The target was an XRE family transcriptional regulator from Micrococcales.

Target sequence: MSISIDVGAAHSGTARLGIREIVRQLNSALGATLVAALAGSKDPKISYRWARTDGPEPRPEAQARLQLAHRAWTAVSSVEGEHVARLWFVGANPWLDEVSPIEAIKDMRAKEVMAAATAMTEDRFSG

Starting binder sequence: SLKRQQEKLEFFLALFEVSIKRLIKVLGKEIEDMRKAKDPDAEDVAADFMRTLQTMAANVEVVKAMVEQVKEMRRENRARGGGADDADDA

Co-folded model of the target and the binder:
Amino acid sequence: MSISIDVGAAHSGTARLGIREIVRQLNSALGATLVAALAGSKDPKISYRWARTDGPEPRPEAQARLQLAHRAWTAVSSVEGEHVARLWFVGANPWLDEVSPIEAIKDMRAKEVMAAATAMTEDRFSG
Amino acid sequence: SLKRQQEKLEFFLALFEVSIKRLIKVLGKEIEDMRKAKDPDAEDVAADFMRTLQTMAANVEVVKAMVEQVKEMRRENRARGGGADDADDA
Repeated sequence: MSISIDVGAAHSGTARLGIREIVRQLNSALGATLVAALAGSKDPKISYRWARTDGPEPRPEAQARLQLAHRAWTAVSSVEGEHVARLWFVGANPWLDEVSPIEAIKDMRAKEVMAAATAMTEDRFSG
Repeated sequence: SLKRQQEKLEFFLALFEVSIKRLIKVLGKEIEDMRKAKDPDAEDVAADFMRTLQTMAANVEVVKAMVEQVKEMRRENRARGGGADDADDA
């Protein structure tokens, strides 16, 4: 908390998290295997390597997916809590043509993913 | 409204159950393929996936408890004459 938050830092206008911290937070939330999958990697351990200070950086396509995943995770978990957000992330979603947010993020359906997250937090979950 | 909150939680619990079975099948196949190929990382990946599944299982129990809490709050509201939290009932 103290590293990622100062007065107002978690809410707006502050420096964006670096990609490695984004990966660390996602690994904690969803597990490294699912994070590698949503990022489009065929290496299920790549998300641990991305998280290491001395590890490789994700390629631009993976960075975009990871950033989208983090935005969606933050939006849903900040309102619904992490337990509901995990169910939301893995479950088929009617706003996403019955695919999961994980699948939709892999396909970079960013507007649809964020609309589904907004719908969840506004209790419009079923379509 | 408490009614909508209960509906939301139950909706995502049901969808999660179906979706997780598919995820287990797909990732389990991938892990088995790694084992057949004698990939030295196969068991680390399997352990990570097992930890993820255990976390998800515990998560489901938390959400089921939240459903029971919402049900209890709705019963209390009905006993006190009902409120806006049940205003969405058709």

All structures, and all gains, losses and ties in binding, were computed rather than measured.

With the starting binder as the first incumbent, F11Y/F16K/V62R sharply lowered predicted affinity. In the incumbent, F11 lay against target F125 and S126, F16 against target L87 and V90, and V62 against target H83. The mutant could not be placed reliably on the target. A charged lysine facing two aliphatic side chains was a plausible cause, although the three substitutions were not separated.

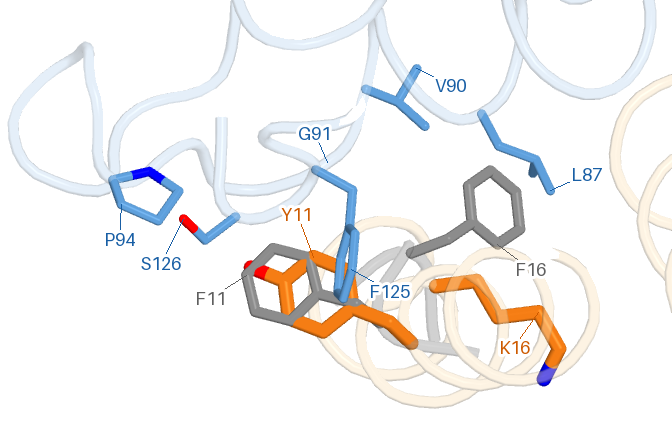
Binder F16K and F11Y near target L87, V90, F125 and S126, with old side chains gray, new ones orange and target residues blue. Each close-up shows one of several predicted models, with close polar atoms joined by dashes; the text goes by what most predictions agree on, which may be fewer bonds.

The T52L mutant was expected to come out behind the incumbent. Both threonine and leucine at this helix 2 position rested on target L34, so the larger, more hydrophobic side chain found no new partner. The contacts did not explain the loss.

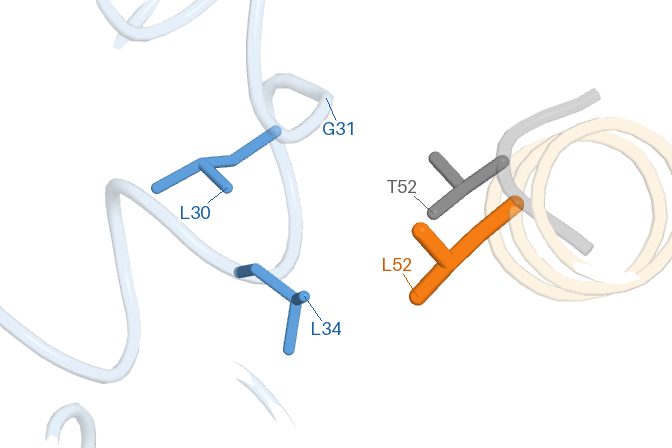
Binder T52L beside target L30, G31 and L34.

With N59F, the modelled binder held the target less firmly. N59, on helix 2, had hydrogen-bonded to target H83 and R86. Phenylalanine still lay against both but could form none of those bonds, suggesting that this site needed a polar partner. Binder L13 also lost contact with target L87.

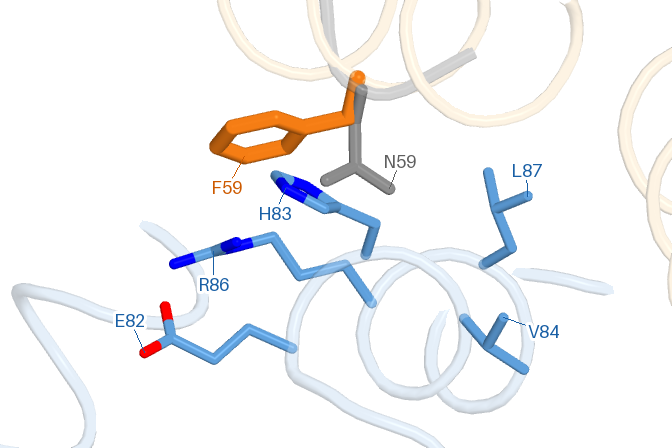
Binder N59F with target H83, R86 and L87.

Within the binder, K8M decreased predicted affinity. On helix 1, K8 had formed salt bridges with target E80 and D123 while leaning against target M120 and F125. Methionine only grazed E80 and M120. It has a similar reach but no charge, so the missing salt bridges probably accounted for the decline.

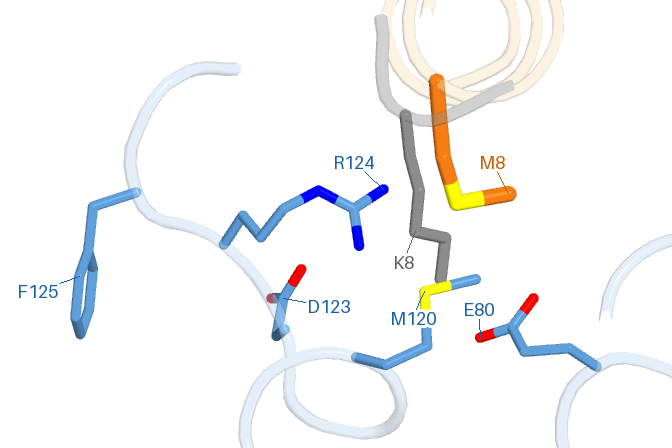
Binder K8M among target E80, M120, D123 and F125.

For F11S/F16V/N59L, the computed result was much weaker binding, and no dependable bound arrangement emerged. The substitutions removed the aromatic rings that had met target F125, L87 and V90, along with the amide that had bonded to target H83 and R86. Any of these losses could have contributed.

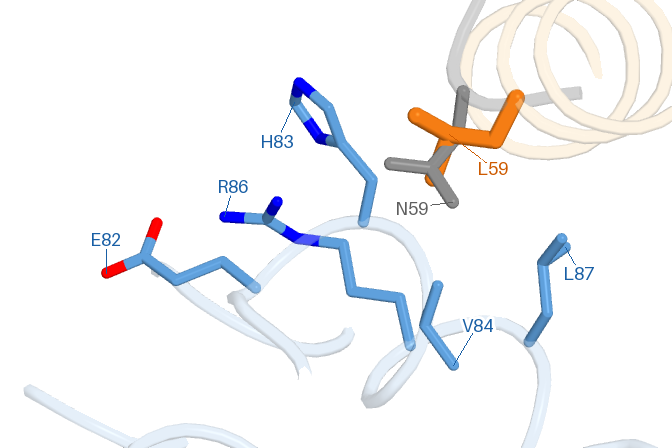
Binder N59L near target H83, R86 and L87.

With V63D, binding was predicted to be far poorer. V63, on helix 2, had sat against target H83 and L87, whereas the mutant's position on the target was too uncertain to assign contacts. The likely penalty was the cost of stripping water from a carboxylate next to a leucine.

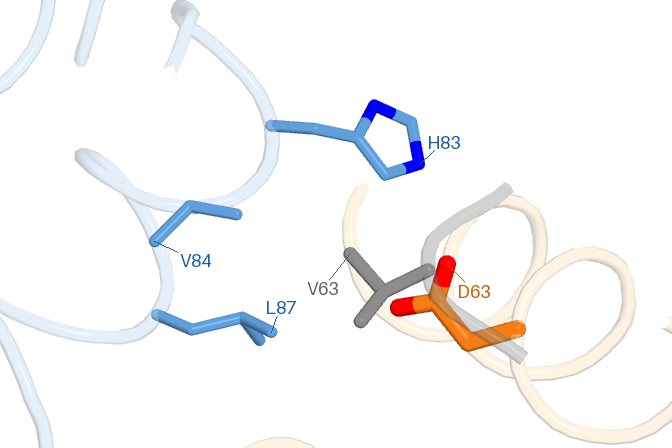
Binder V63D with target H83, V84 and L87.

Relative to the incumbent, still the starting binder, F16M lowered computed affinity. Methionine kept the helix 1 contact with target L87 but lost that with V90, and binder N59 gave up its hydrogen bond to the backbone of target H83. A slender, flexible chain apparently covered this hydrophobic patch less well than a ring.

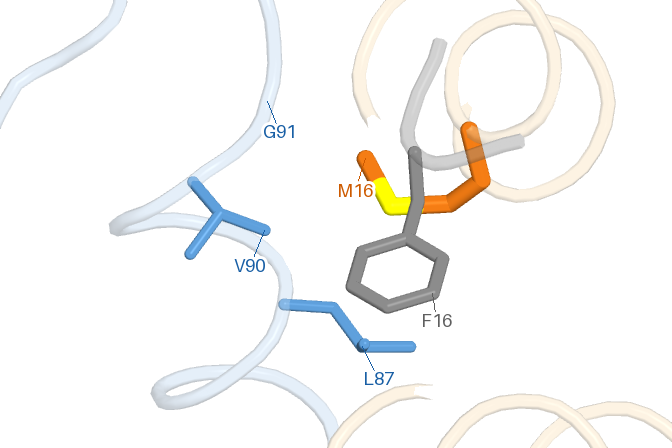
Binder F16M beside target L87, V90 and G91.

K8Y/V45T/T55Y was expected to fall behind the incumbent. Tyrosine at position 8 lost both salt bridges and only brushed target D123. On helix 2, T45 kept valine's contact with target P44 but not K45, while Y55 gained hydrogen bonds to target R86 and the backbone of target S28. As with K8M, removing the charge may have been costly, here outweighing the new bonds.

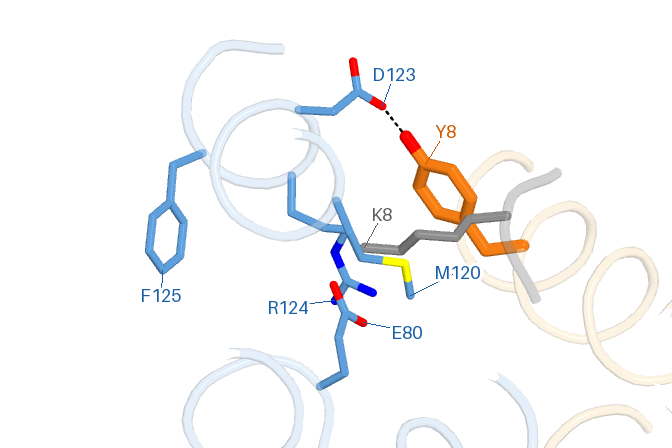
Binder K8Y near target E80, M120, D123 and F125.

With F11W, the modelled binder held the target about as firmly, and the incumbent was retained. Tryptophan preserved the contacts with target F125 and S126 and extended to P94 in a target loop. Changes elsewhere may have cancelled out: binder L23 and D44 gained contacts, while binder F12, L13 and N59 lost some.

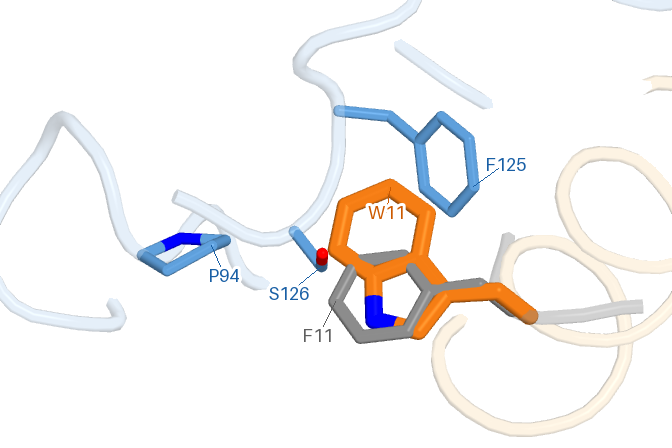
Binder F11W with target P94, F125 and S126.

The L15A change in helix 1 increased predicted affinity, and this mutant became the incumbent. Leucine had only skimmed target G91, A92 and P94, and alanine remained in light contact with the first two. No new contact explained the gain, though a small side chain may have fitted more easily against this loop. Binder F11 lost its contact with target S126, which therefore seemed dispensable.

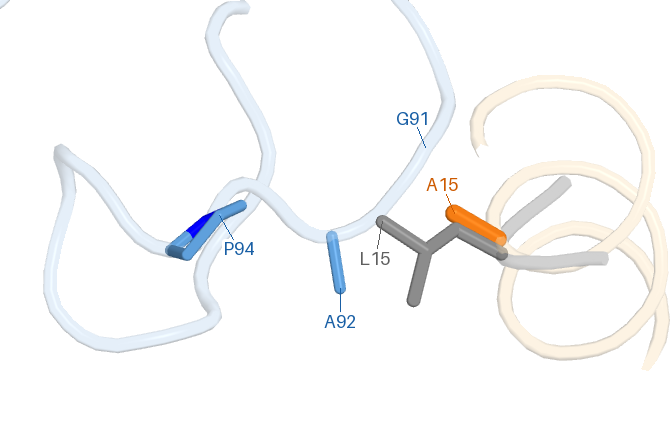
Binder L15A beside target G91, A92 and P94.

For V45F, computed binding was essentially unaltered, and the substitution was not kept. Valine touched target P44 in the incumbent, and phenylalanine reached target T33 as well. Extra hydrophobic contact in this region apparently offered little net benefit.

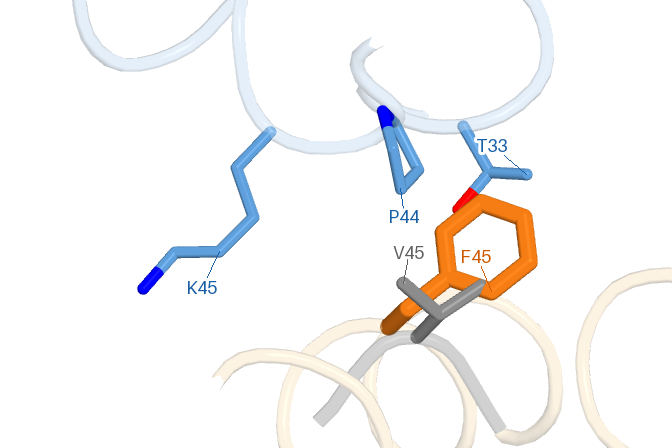
Binder V45F near target T33, P44 and K45.

With N59D, binding was predicted to be better, and the substitution joined L15A in the incumbent. Aspartate lost the bond to the backbone of target H83 but kept the one to its side chain, formed a salt bridge with target R86 and contacted target L87. Elsewhere, binder L23, D48 and M66 gained contacts with target V90, A32 and V84, respectively. Given the decline with N59F, the likeliest reading was that a compact, negatively charged side chain complemented the histidine and arginine.

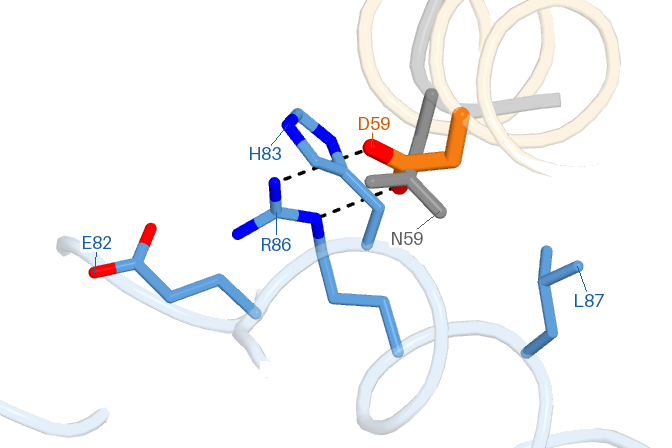
Binder N59D among target E82, H83, R86 and L87.

Against that incumbent, F12V/S19G/I20L raised predicted affinity, and all three helix 1 substitutions were carried forward. F12 had contacted target W88 and M120, whereas valine settled against V84, L87 and M120. Glycine gave up the hydrogen bond from S19 to the backbone of target A92, but binder A15 now bonded to A92 backbone to backbone, and binder V18 rested against it. Position 20 remained marginal to target V90. Smaller side chains may have let the helix lie closer to the target loop, although no single substitution could be credited.

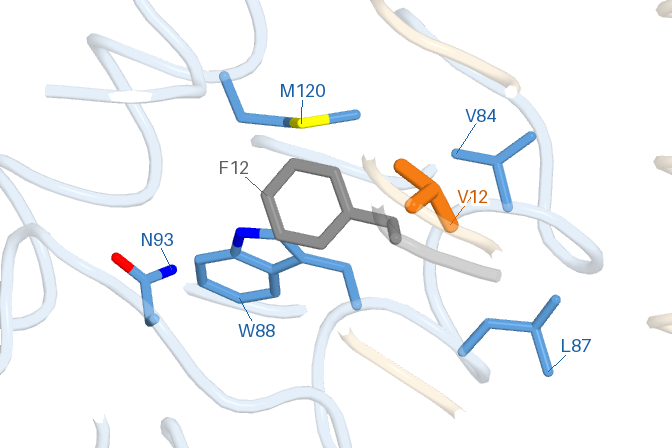
Binder F12V with target V84, L87, W88 and M120.

L9M was expected to come out level with the incumbent and was not adopted. L9, on helix 1, made only glancing contact with target V84, and methionine had no consistent partner. The position appeared to contribute little in this background.

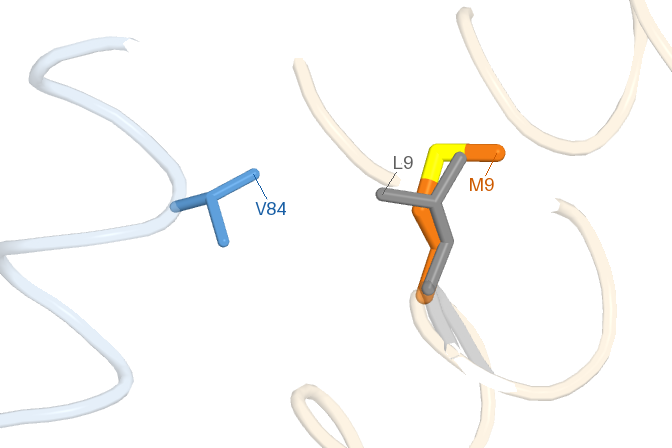
Binder L9M and target V84.

With L27H/F49V/T55Q, the modelled binder gripped the target about equally well, leaving the incumbent in place. L27 on helix 1 and F49 on helix 2 had scarcely reached target T33 and L34. Histidine made fuller contact with L34 and valine with T33, while glutamine lay against target R86 as threonine had. The added packing brought no evident advantage.

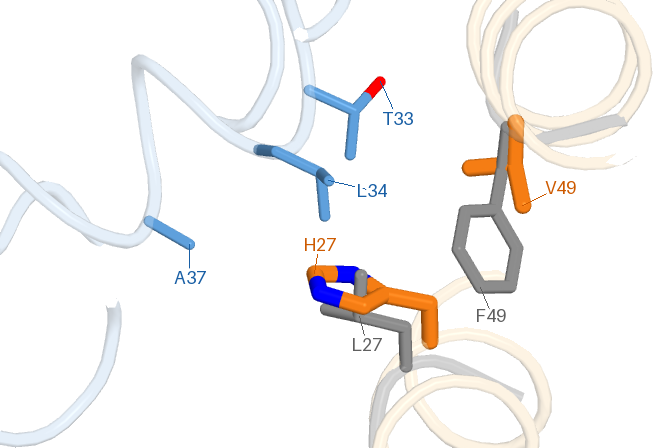
Binder L27H and F49V near target T33, L34 and A37.

Within the binder, K8R/D41E/D44T left predicted affinity about the same and was not retained. Arginine preserved the salt bridges to target E80 and D123, consistent with a need for positive charge, though it also approached the like-charged target R124. On helix 2, positions 41 and 44 lost their salt bridges to target K45, but binder D39 formed one, perhaps compensating.

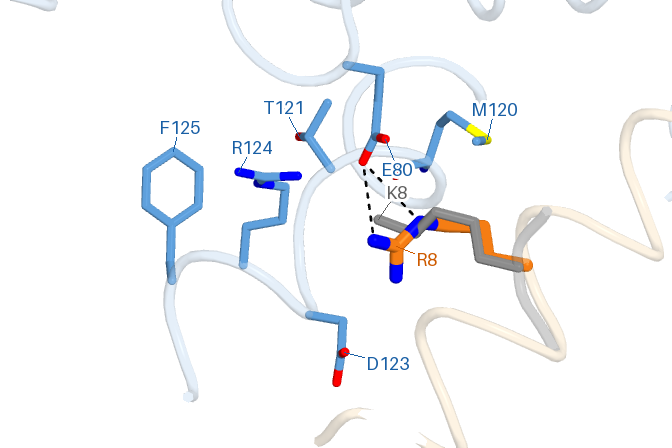
Binder K8R among target E80, M120, D123 and R124.

The best design overall carried F12V/L15A/S19G/I20L/N59D. It was predicted to bind far better than the starting binder, and its interface was modelled with confidence.

Final binder sequence: SLKRQQEKLEFVLAAFEVGLKRLIKVLGKEIEDMRKAKDPDAEDVAADFMRTLQTMAADVEVVKAMVEQVKEMRRENRARGGGADDADDA

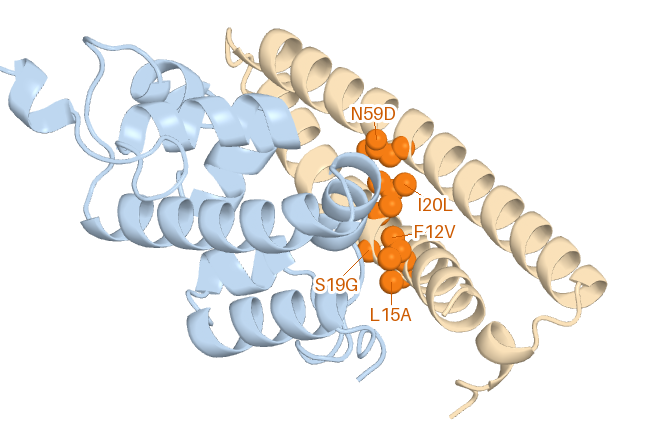
The final complex, with the target pale blue, the binder pale orange and side chains that differ from the start as orange spheres.

Taken together, the predictions favored a hydrophobic center flanked by complementary charges. At the center, binder V12, F16, M56, V60 and V63 covered the target patch formed by V84, L87 and V90, with phenylalanine preferred to methionine at position 16. Binder position 8 was best served by a positive side chain facing target E80 and D123, and position 59 by aspartate facing target H83 and R86. Beside target G91 and A92, alanine was favored at binder position 15, as was glycine at 19 in combination with V12 and L20. Binder position 11 accepted phenylalanine or tryptophan against target F125. Binder D48 hydrogen-bonded to target T33 and Y48 but was never varied.

The predictions argued against placing charge on the hydrophobic patch, neutralizing binder position 8, or putting bulky hydrophobic residues at binder positions 52 and 59. Enlarging binder residues 11 or 45 added contacts without improving predicted binding.